User: What is the target, and where does the binder sit?

Model: It is a ferritin-like domain-containing protein from the DPANN archaea, possibly just one domain of it. The site spans strands near its N-terminus and a neighboring short helix and loop. All structures and binding changes here are computational predictions, not measurements.

User: Here is the target: MTIRTWVCKICGDPYVGEEKPTQCPFCGADSKYIIHGDKYNEPVVDNLTDISRDNVTAAIKLEVDNSQFYFCASKKASTIELQKRVHALGKVEAEHASLLAKMIKAQKPVIDRNAGECSGDNKAFVQEAHDREQRAIEHYKKFLEQATEPRVKQVFAALVEIETTHIELADNTKL

And the starting 72-residue minibinder: VDPRRLARAQRRYDRAEARFIRAYFRDFAEAMRTGRDDVLDQGGGSDEGWSPNYLRQRARFLRAHRRLKRAR

The predicted pose of the binder on its target:
């Protein structure tokens, strides 16, 4: 039995463990993107198009806004289960913003955990989470269709998959 | 492919990996001991909660896999 590093091809962050995780604990990407650390190759985006630069820039803002919403909800949710869940989702969305910024060589985005706005009860928080994730999926499918760069396509395809799991989580949340 | 260069890069990667794994468990054990497991930011956009040593070893490890790729 050997402790080793596992690297996610989407976010590039290393996980430490004996077994490959079923999903990336940082960005939520499926196990199909997770490989042994010594096999990881940092992806390169050559000749980034203006359209993809604009789309990735928009995606960064969307992920920052969603992260800050989740952190707001985590402070106001009335049950520990929901508090912990949305706190974890806030961290995942922050990781998405960071990996998107790396792809276009932009500065690491700032997440202000106190700047988010949210209101209502647990039901309202779950509904807003669902709506935000649905809008993200709609945008990322468009950005995927507009992309020609293999790395940009890979990232938006993975984000669509990841955000879909967030919808499923919201849909299955007991209130 | 130069076998000596590849062997050196592999040894550097293996050492960097071992040091990173040790730093990870050191930080994780401290967080568990102090009841602060939710402050280690595994979700990305912040290095909050990780020690300077962990961050240094992570950076060295990530550079080591680039060197290994170039040697292959």

What does Arg72Tyr do to predicted binding? The binder's last residue, Arg72, hydrogen-bonds to the backbone of target Asp38.

Model: Negative, as predicted against the parent, meaning the best design so far. Tyrosine cannot be placed reliably. Arginine's reach and charge probably suit this acidic spot better.

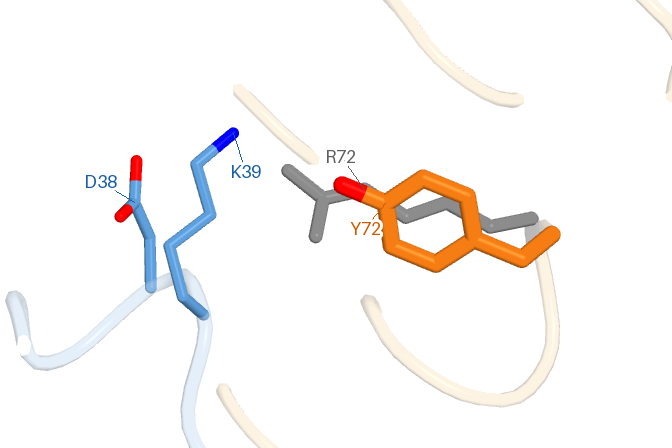
Arg72Tyr near target Asp38 and Lys39, with the old side chain gray, the new one orange and target residues blue. The close-ups each come from a single predicted structure, whose polar contacts are dashed; the text counts only contacts that most of the models share.

User: Binder loop residue Glu48 grazes target Arg113. Is computed binding better after Glu48Asp?

Model: Not better; predicted binding is about unchanged. The shorter aspartate makes no lasting contact, but there was apparently little to lose. Glu48 stays.

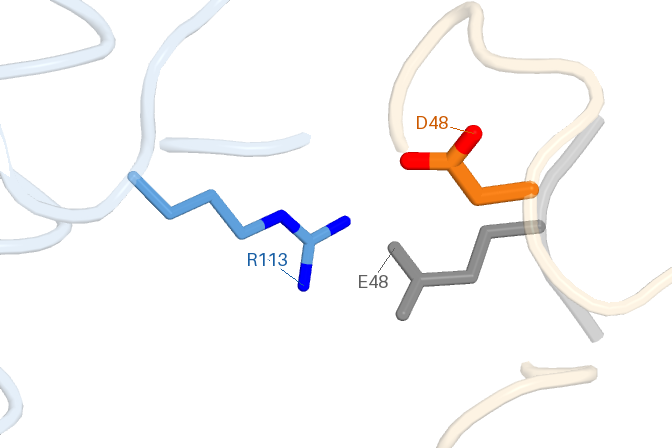
Glu48Asp beside target Arg113.

User: Ile21, in the binder's first helix, rests against target Ile3, Arg4, Thr5 and Val16. Is Ile21Ser predicted to bind more weakly or more strongly than the parent?

Model: Much more weakly, by prediction. No dependable pose emerges. A small polar serine presumably leaves this largely nonpolar patch uncovered.

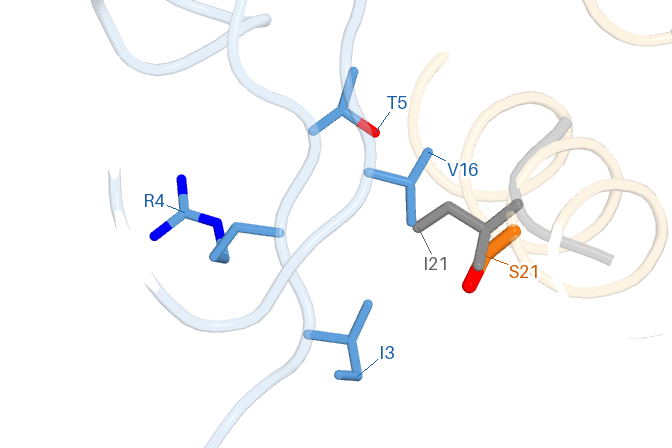
Ile21Ser with target Ile3, Arg4, Thr5 and Val16.

User: Gln10, in the same helix, just brushes target Asp38. Does Gln10Arg weaken or strengthen the modelled association?

Model: It strengthens it in the prediction, and becomes the parent. Arg10 forms a salt bridge with target Asp38, so added length and positive charge seem to turn a marginal contact into a useful one.

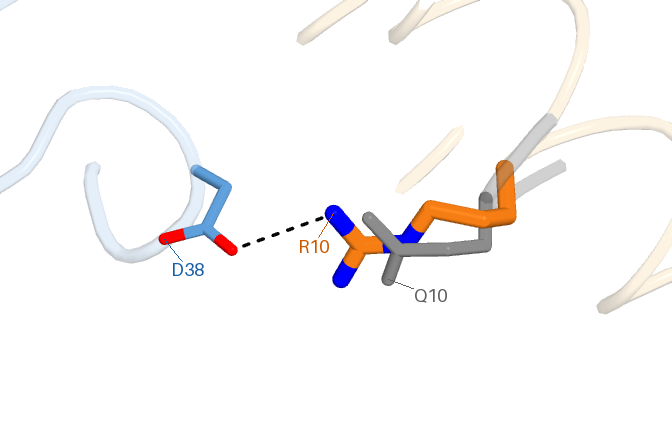
Gln10Arg beside target Asp38.

User: Binder loop residue Gly44 lightly touches target Pro25, Phe26, Lys91, Val92 and Glu95, while Arg58, in the third helix, lies against target Pro14. Gain, loss or no change from Gly44Arg/Arg58Trp?

Model: A predicted loss. Arg44 forms a salt bridge with target Asp13 but sits near the like-charged Lys102. Trp58 still meets target Pro14. The pose shifts, separating binder Ile21 from target Thr5 and binder Phe61 from Pro14. That may outweigh the new contacts, though neither change can be blamed alone.

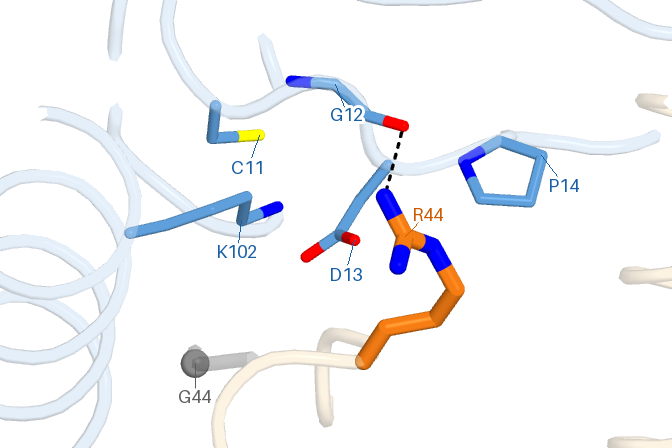
Gly44Arg with target Cys11, Gly12, Asp13, Pro14 and Lys102, the old binder overlaid on the new pose.

User: Tyr13, in the binder's first helix, covers target Gly37 and Asp38 and hydrogen-bonds to their backbone. Should I prioritize Tyr13Arg?

Model: No, predicted binding falls. Arg13 keeps the Asp38 contacts but loses Gly37, and binder Arg10 loses its salt bridge. The ring probably fits better, and neighboring arginines may compete.

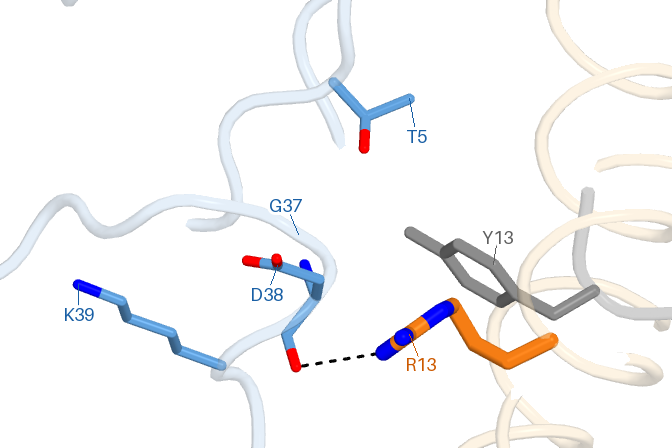
Tyr13Arg with target Thr5, Gly37, Asp38 and Lys39.

User: The binder has its own Asp38, in the second helix, whose backbone hydrogen-bonds to target Lys91. What's the effect of Asp38Arg?

Model: Negative, by prediction. The arginine finds no stable contact. Reversing the charge near a target lysine may push this stretch out of position.

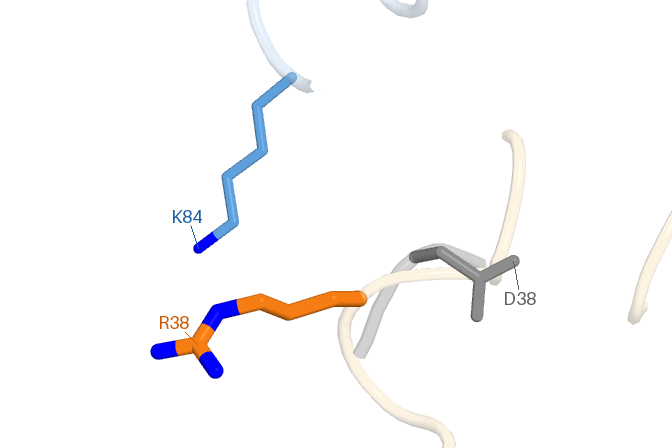
Binder Asp38Arg near target Lys84.

User: Back to binder Ile21, on target Ile3, Arg4, Thr5 and Val16. Is modelled binding better after Ile21Leu?

Model: No, it's predicted to be far worse, with no trustworthy pose. Leucine has isoleucine's size and oiliness but branches farther out. Together with the serine result, this suggests that the patch needs shape as well as nonpolar bulk.

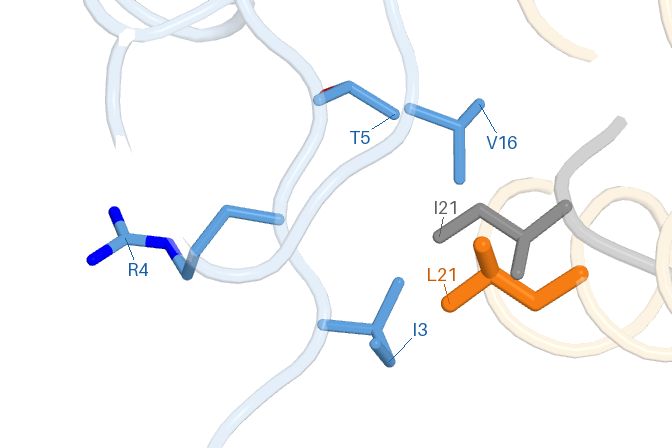
Ile21Leu with target Ile3, Arg4, Thr5 and Val16.

User: Next door, binder Phe20 lies across target Thr5, Pro14 and Val16. Would predicted binding be weaker or stronger with Phe20Ser?

Model: Far weaker, as modelled, and its placement is uncertain. Serine probably leaves a gap where the ring was.

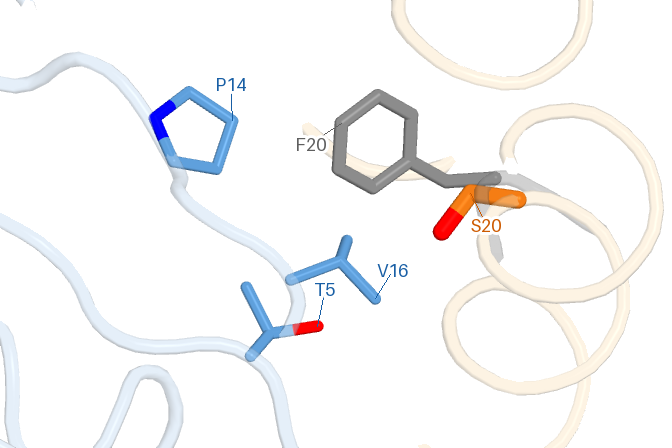
Phe20Ser with target Thr5, Pro14 and Val16.

User: Is Phe20Met, replacing that same ring, expected to weaken or strengthen the association?

Model: It weakens the computed association greatly, again without a reliable pose. Methionine is nonpolar but narrow and flexible, so both replacements point to a need for a broad, rigid face.

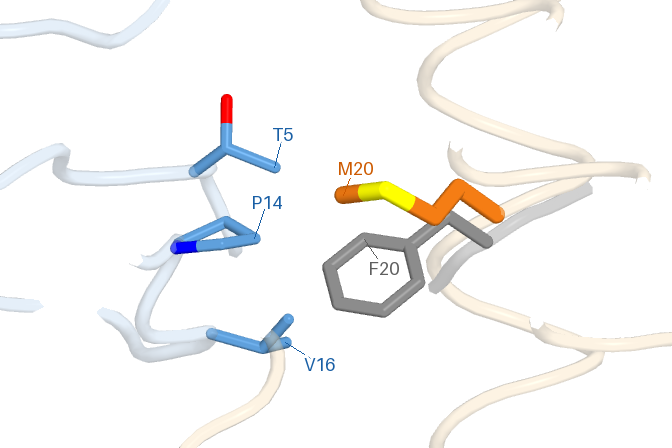
Phe20Met with target Thr5, Pro14 and Val16.

User: Binder Arg58 rests on target Pro14. Gain, loss or no change from Arg58Ile?

Model: A predicted loss. Isoleucine still touches Pro14, and binder Asp41 even gains a salt bridge with target Lys91, so the contacts don't explain the drop.

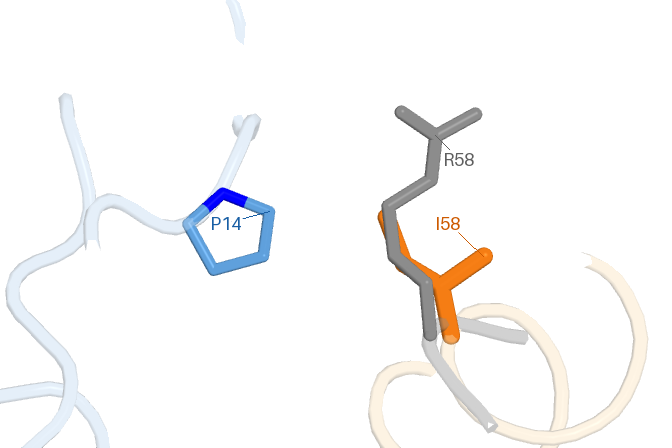
Arg58Ile beside target Pro14.

User: Binder Gln42, in the second helix, and Gly43, in the following loop, both skim target Pro25 and Phe26; Gly43 also skims Lys91. Should I prioritize Gln42Glu/Gly43Phe?

Model: No, binding is expected to fall. Glu42 only grazes target His87 and Lys91, and Phe43 finds no consistent partner. The loop may accommodate a ring poorly, but the changes' effects can't be separated.

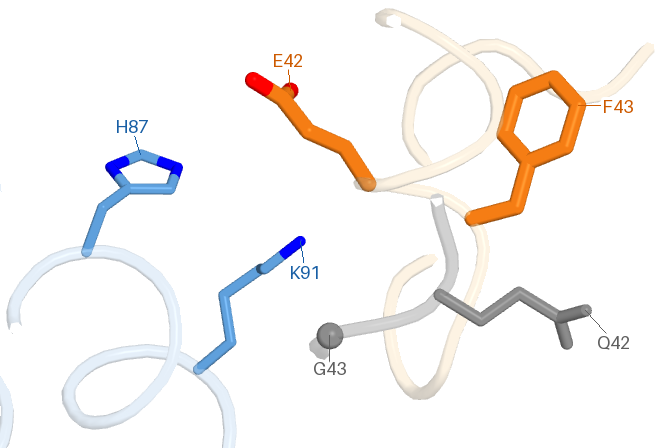
Gln42Glu/Gly43Phe with target His87 and Lys91, the old binder overlaid on the new pose.

User: His65, in the binder's third helix, nestles against target Gly37 and Tyr40 and hydrogen-bonds to their backbone. What's the effect of His65Gln?

Model: Positive in the prediction, so this becomes the parent. Gln65 keeps the hydrogen bond to target Gly37 and the packing against Tyr40. It adds no contacts, so the reason is unclear; a flexible amide may simply fit more comfortably.

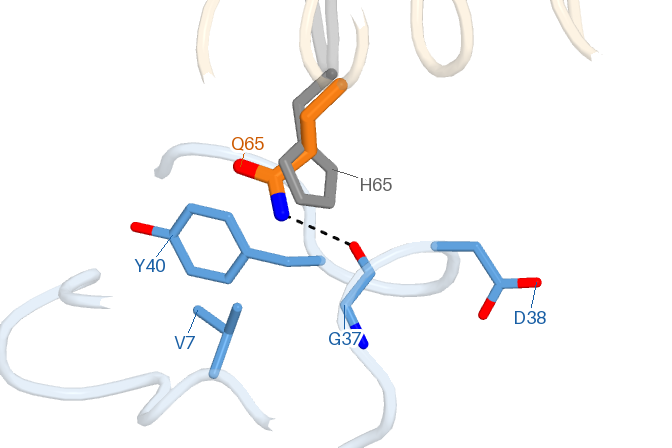
His65Gln with target Val7, Gly37, Asp38 and Tyr40.

User: Binder Tyr24, in the first helix, leans on target Val16, and Leu62, in the third, hardly reaches target Gly12. Is predicted binding better after Tyr24His/Leu62Phe?

Model: Better, yes, as modelled, and both changes carry forward. His24 retains Val16, while Phe62 reaches target Val7, Pro14 and Tyr40. Binder Phe61 leaves Pro14, and Gln65's hydrogen bond moves from target Gly37 to Tyr40. Fuller nonpolar packing is a plausible reason, but neither change is tested alone.

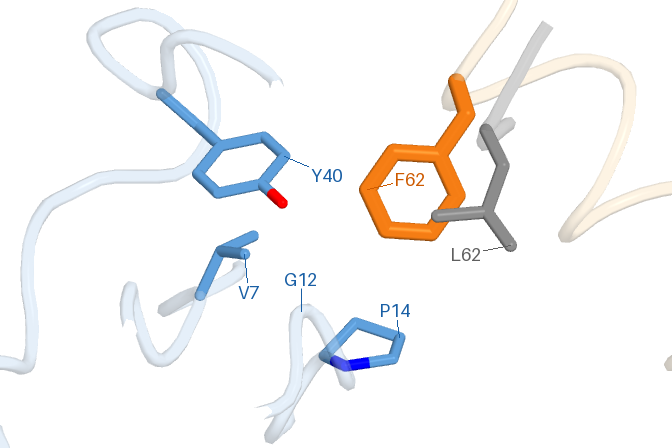
Leu62Phe with target Val7, Gly12, Pro14 and Tyr40.

User: Binder loop residue Gly43 now makes only faint contact with target Lys91. Is Gly43Pro expected to bind more weakly or more strongly than the parent?

Model: Probably neither; the predictions are roughly equal. Proline settles against target Phe26 and Lys91, and nearby binder backbone gains hydrogen bonds to target Lys91 and Asp13. These bring no clear benefit, so Gly43 stays.

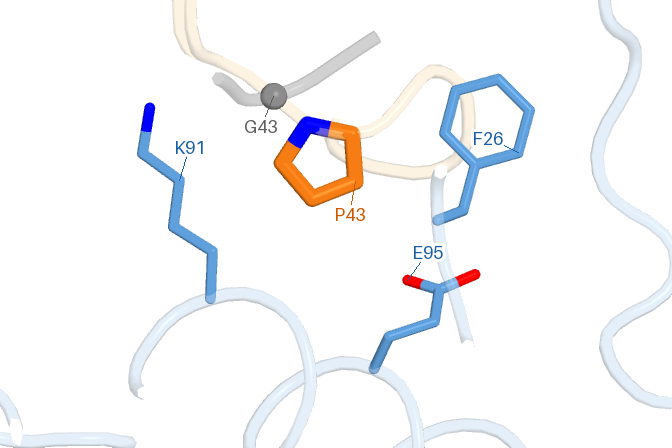
Gly43Pro with target Phe26, Lys91 and Glu95.

User: Does Arg58Lys, at the binder position against target Pro14, weaken or strengthen the computed association?

Model: Neither, by prediction, so Arg58 stays. Lysine keeps the Pro14 contact. Since isoleucine fares worse, as does the pair containing tryptophan, a long, flexible, positive side chain may be what suits this spot.

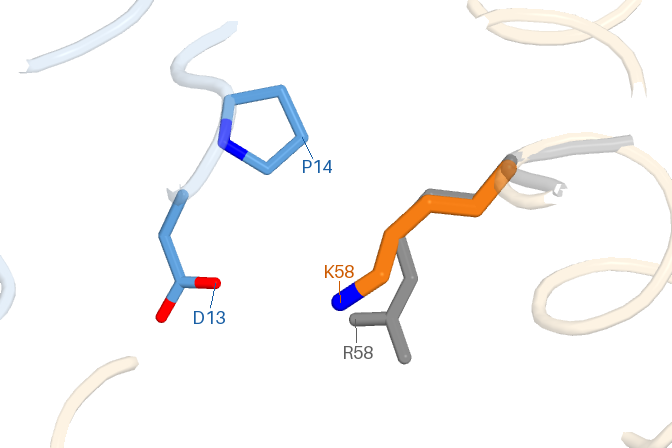
Arg58Lys with target Asp13 and Pro14.

User: Glu17, in the binder's first helix, presses on target Thr5 and hydrogen-bonds to its side chain and backbone. Gain, loss or no change from Glu17Ser?

Model: A predicted loss. Serine keeps the side-chain hydrogen bond but seems too short for the backbone bond and the packing. Binder Tyr13 and Ile21 also lose touch with Thr5, and binder Glu48 loses a salt bridge with target Arg113.

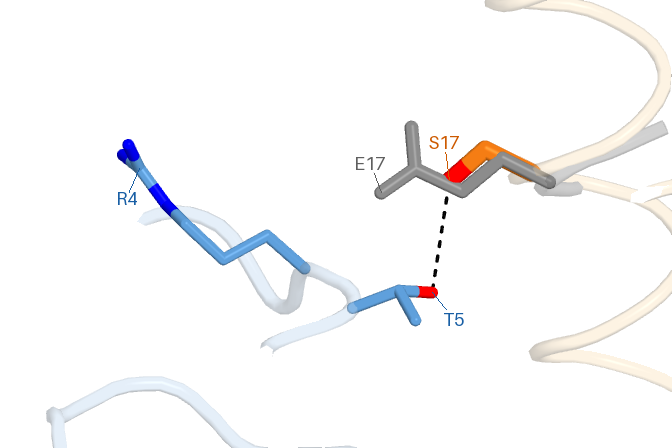
Glu17Ser with target Arg4 and Thr5.

User: Which design is best overall?

Model: The one carrying Gln10Arg/Tyr24His/Leu62Phe/His65Gln. It is predicted to bind far better than the start, with a confidently modelled interface.

Its sequence is: VDPRRLARARRRYDRAEARFIRAHFRDFAEAMRTGRDDVLDQGGGSDEGWSPNYLRQRARFFRAQRRLKRAR

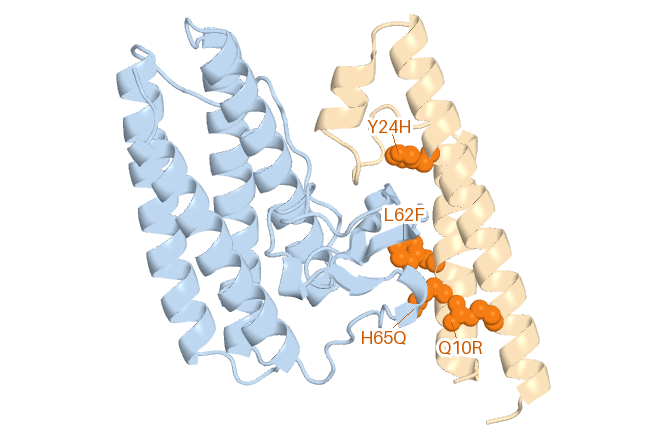
The final complex, with the target pale blue, the binder pale orange and side chains that differ from the start as orange spheres.

User: What does this target want from a binder?

Model: The predictions favor closely fitted nonpolar packing on the target's strands: binder Phe20 over Thr5, Pro14 and Val16, and binder Ile21 over Ile3, Arg4, Thr5 and Val16. Binder Glu17 supplies the reach to hydrogen-bond with target Thr5's backbone.

Around target Asp38, they favor arginines at binder positions 10 and 72 and tyrosine at 13. The third helix does best with arginine or lysine at 58, glutamine at 65 and, in combination with His24, phenylalanine at 62 against target Val7, Pro14 and Tyr40.

They disfavor replacing binder Phe20 or Ile21, even conservatively, shortening Glu17 or reversing the charge of binder Asp38. The variants with bulky residues in place of binder Gly43 or Gly44 also fare worse, although each carries another change, and extra contacts from that loop bring no predicted gain.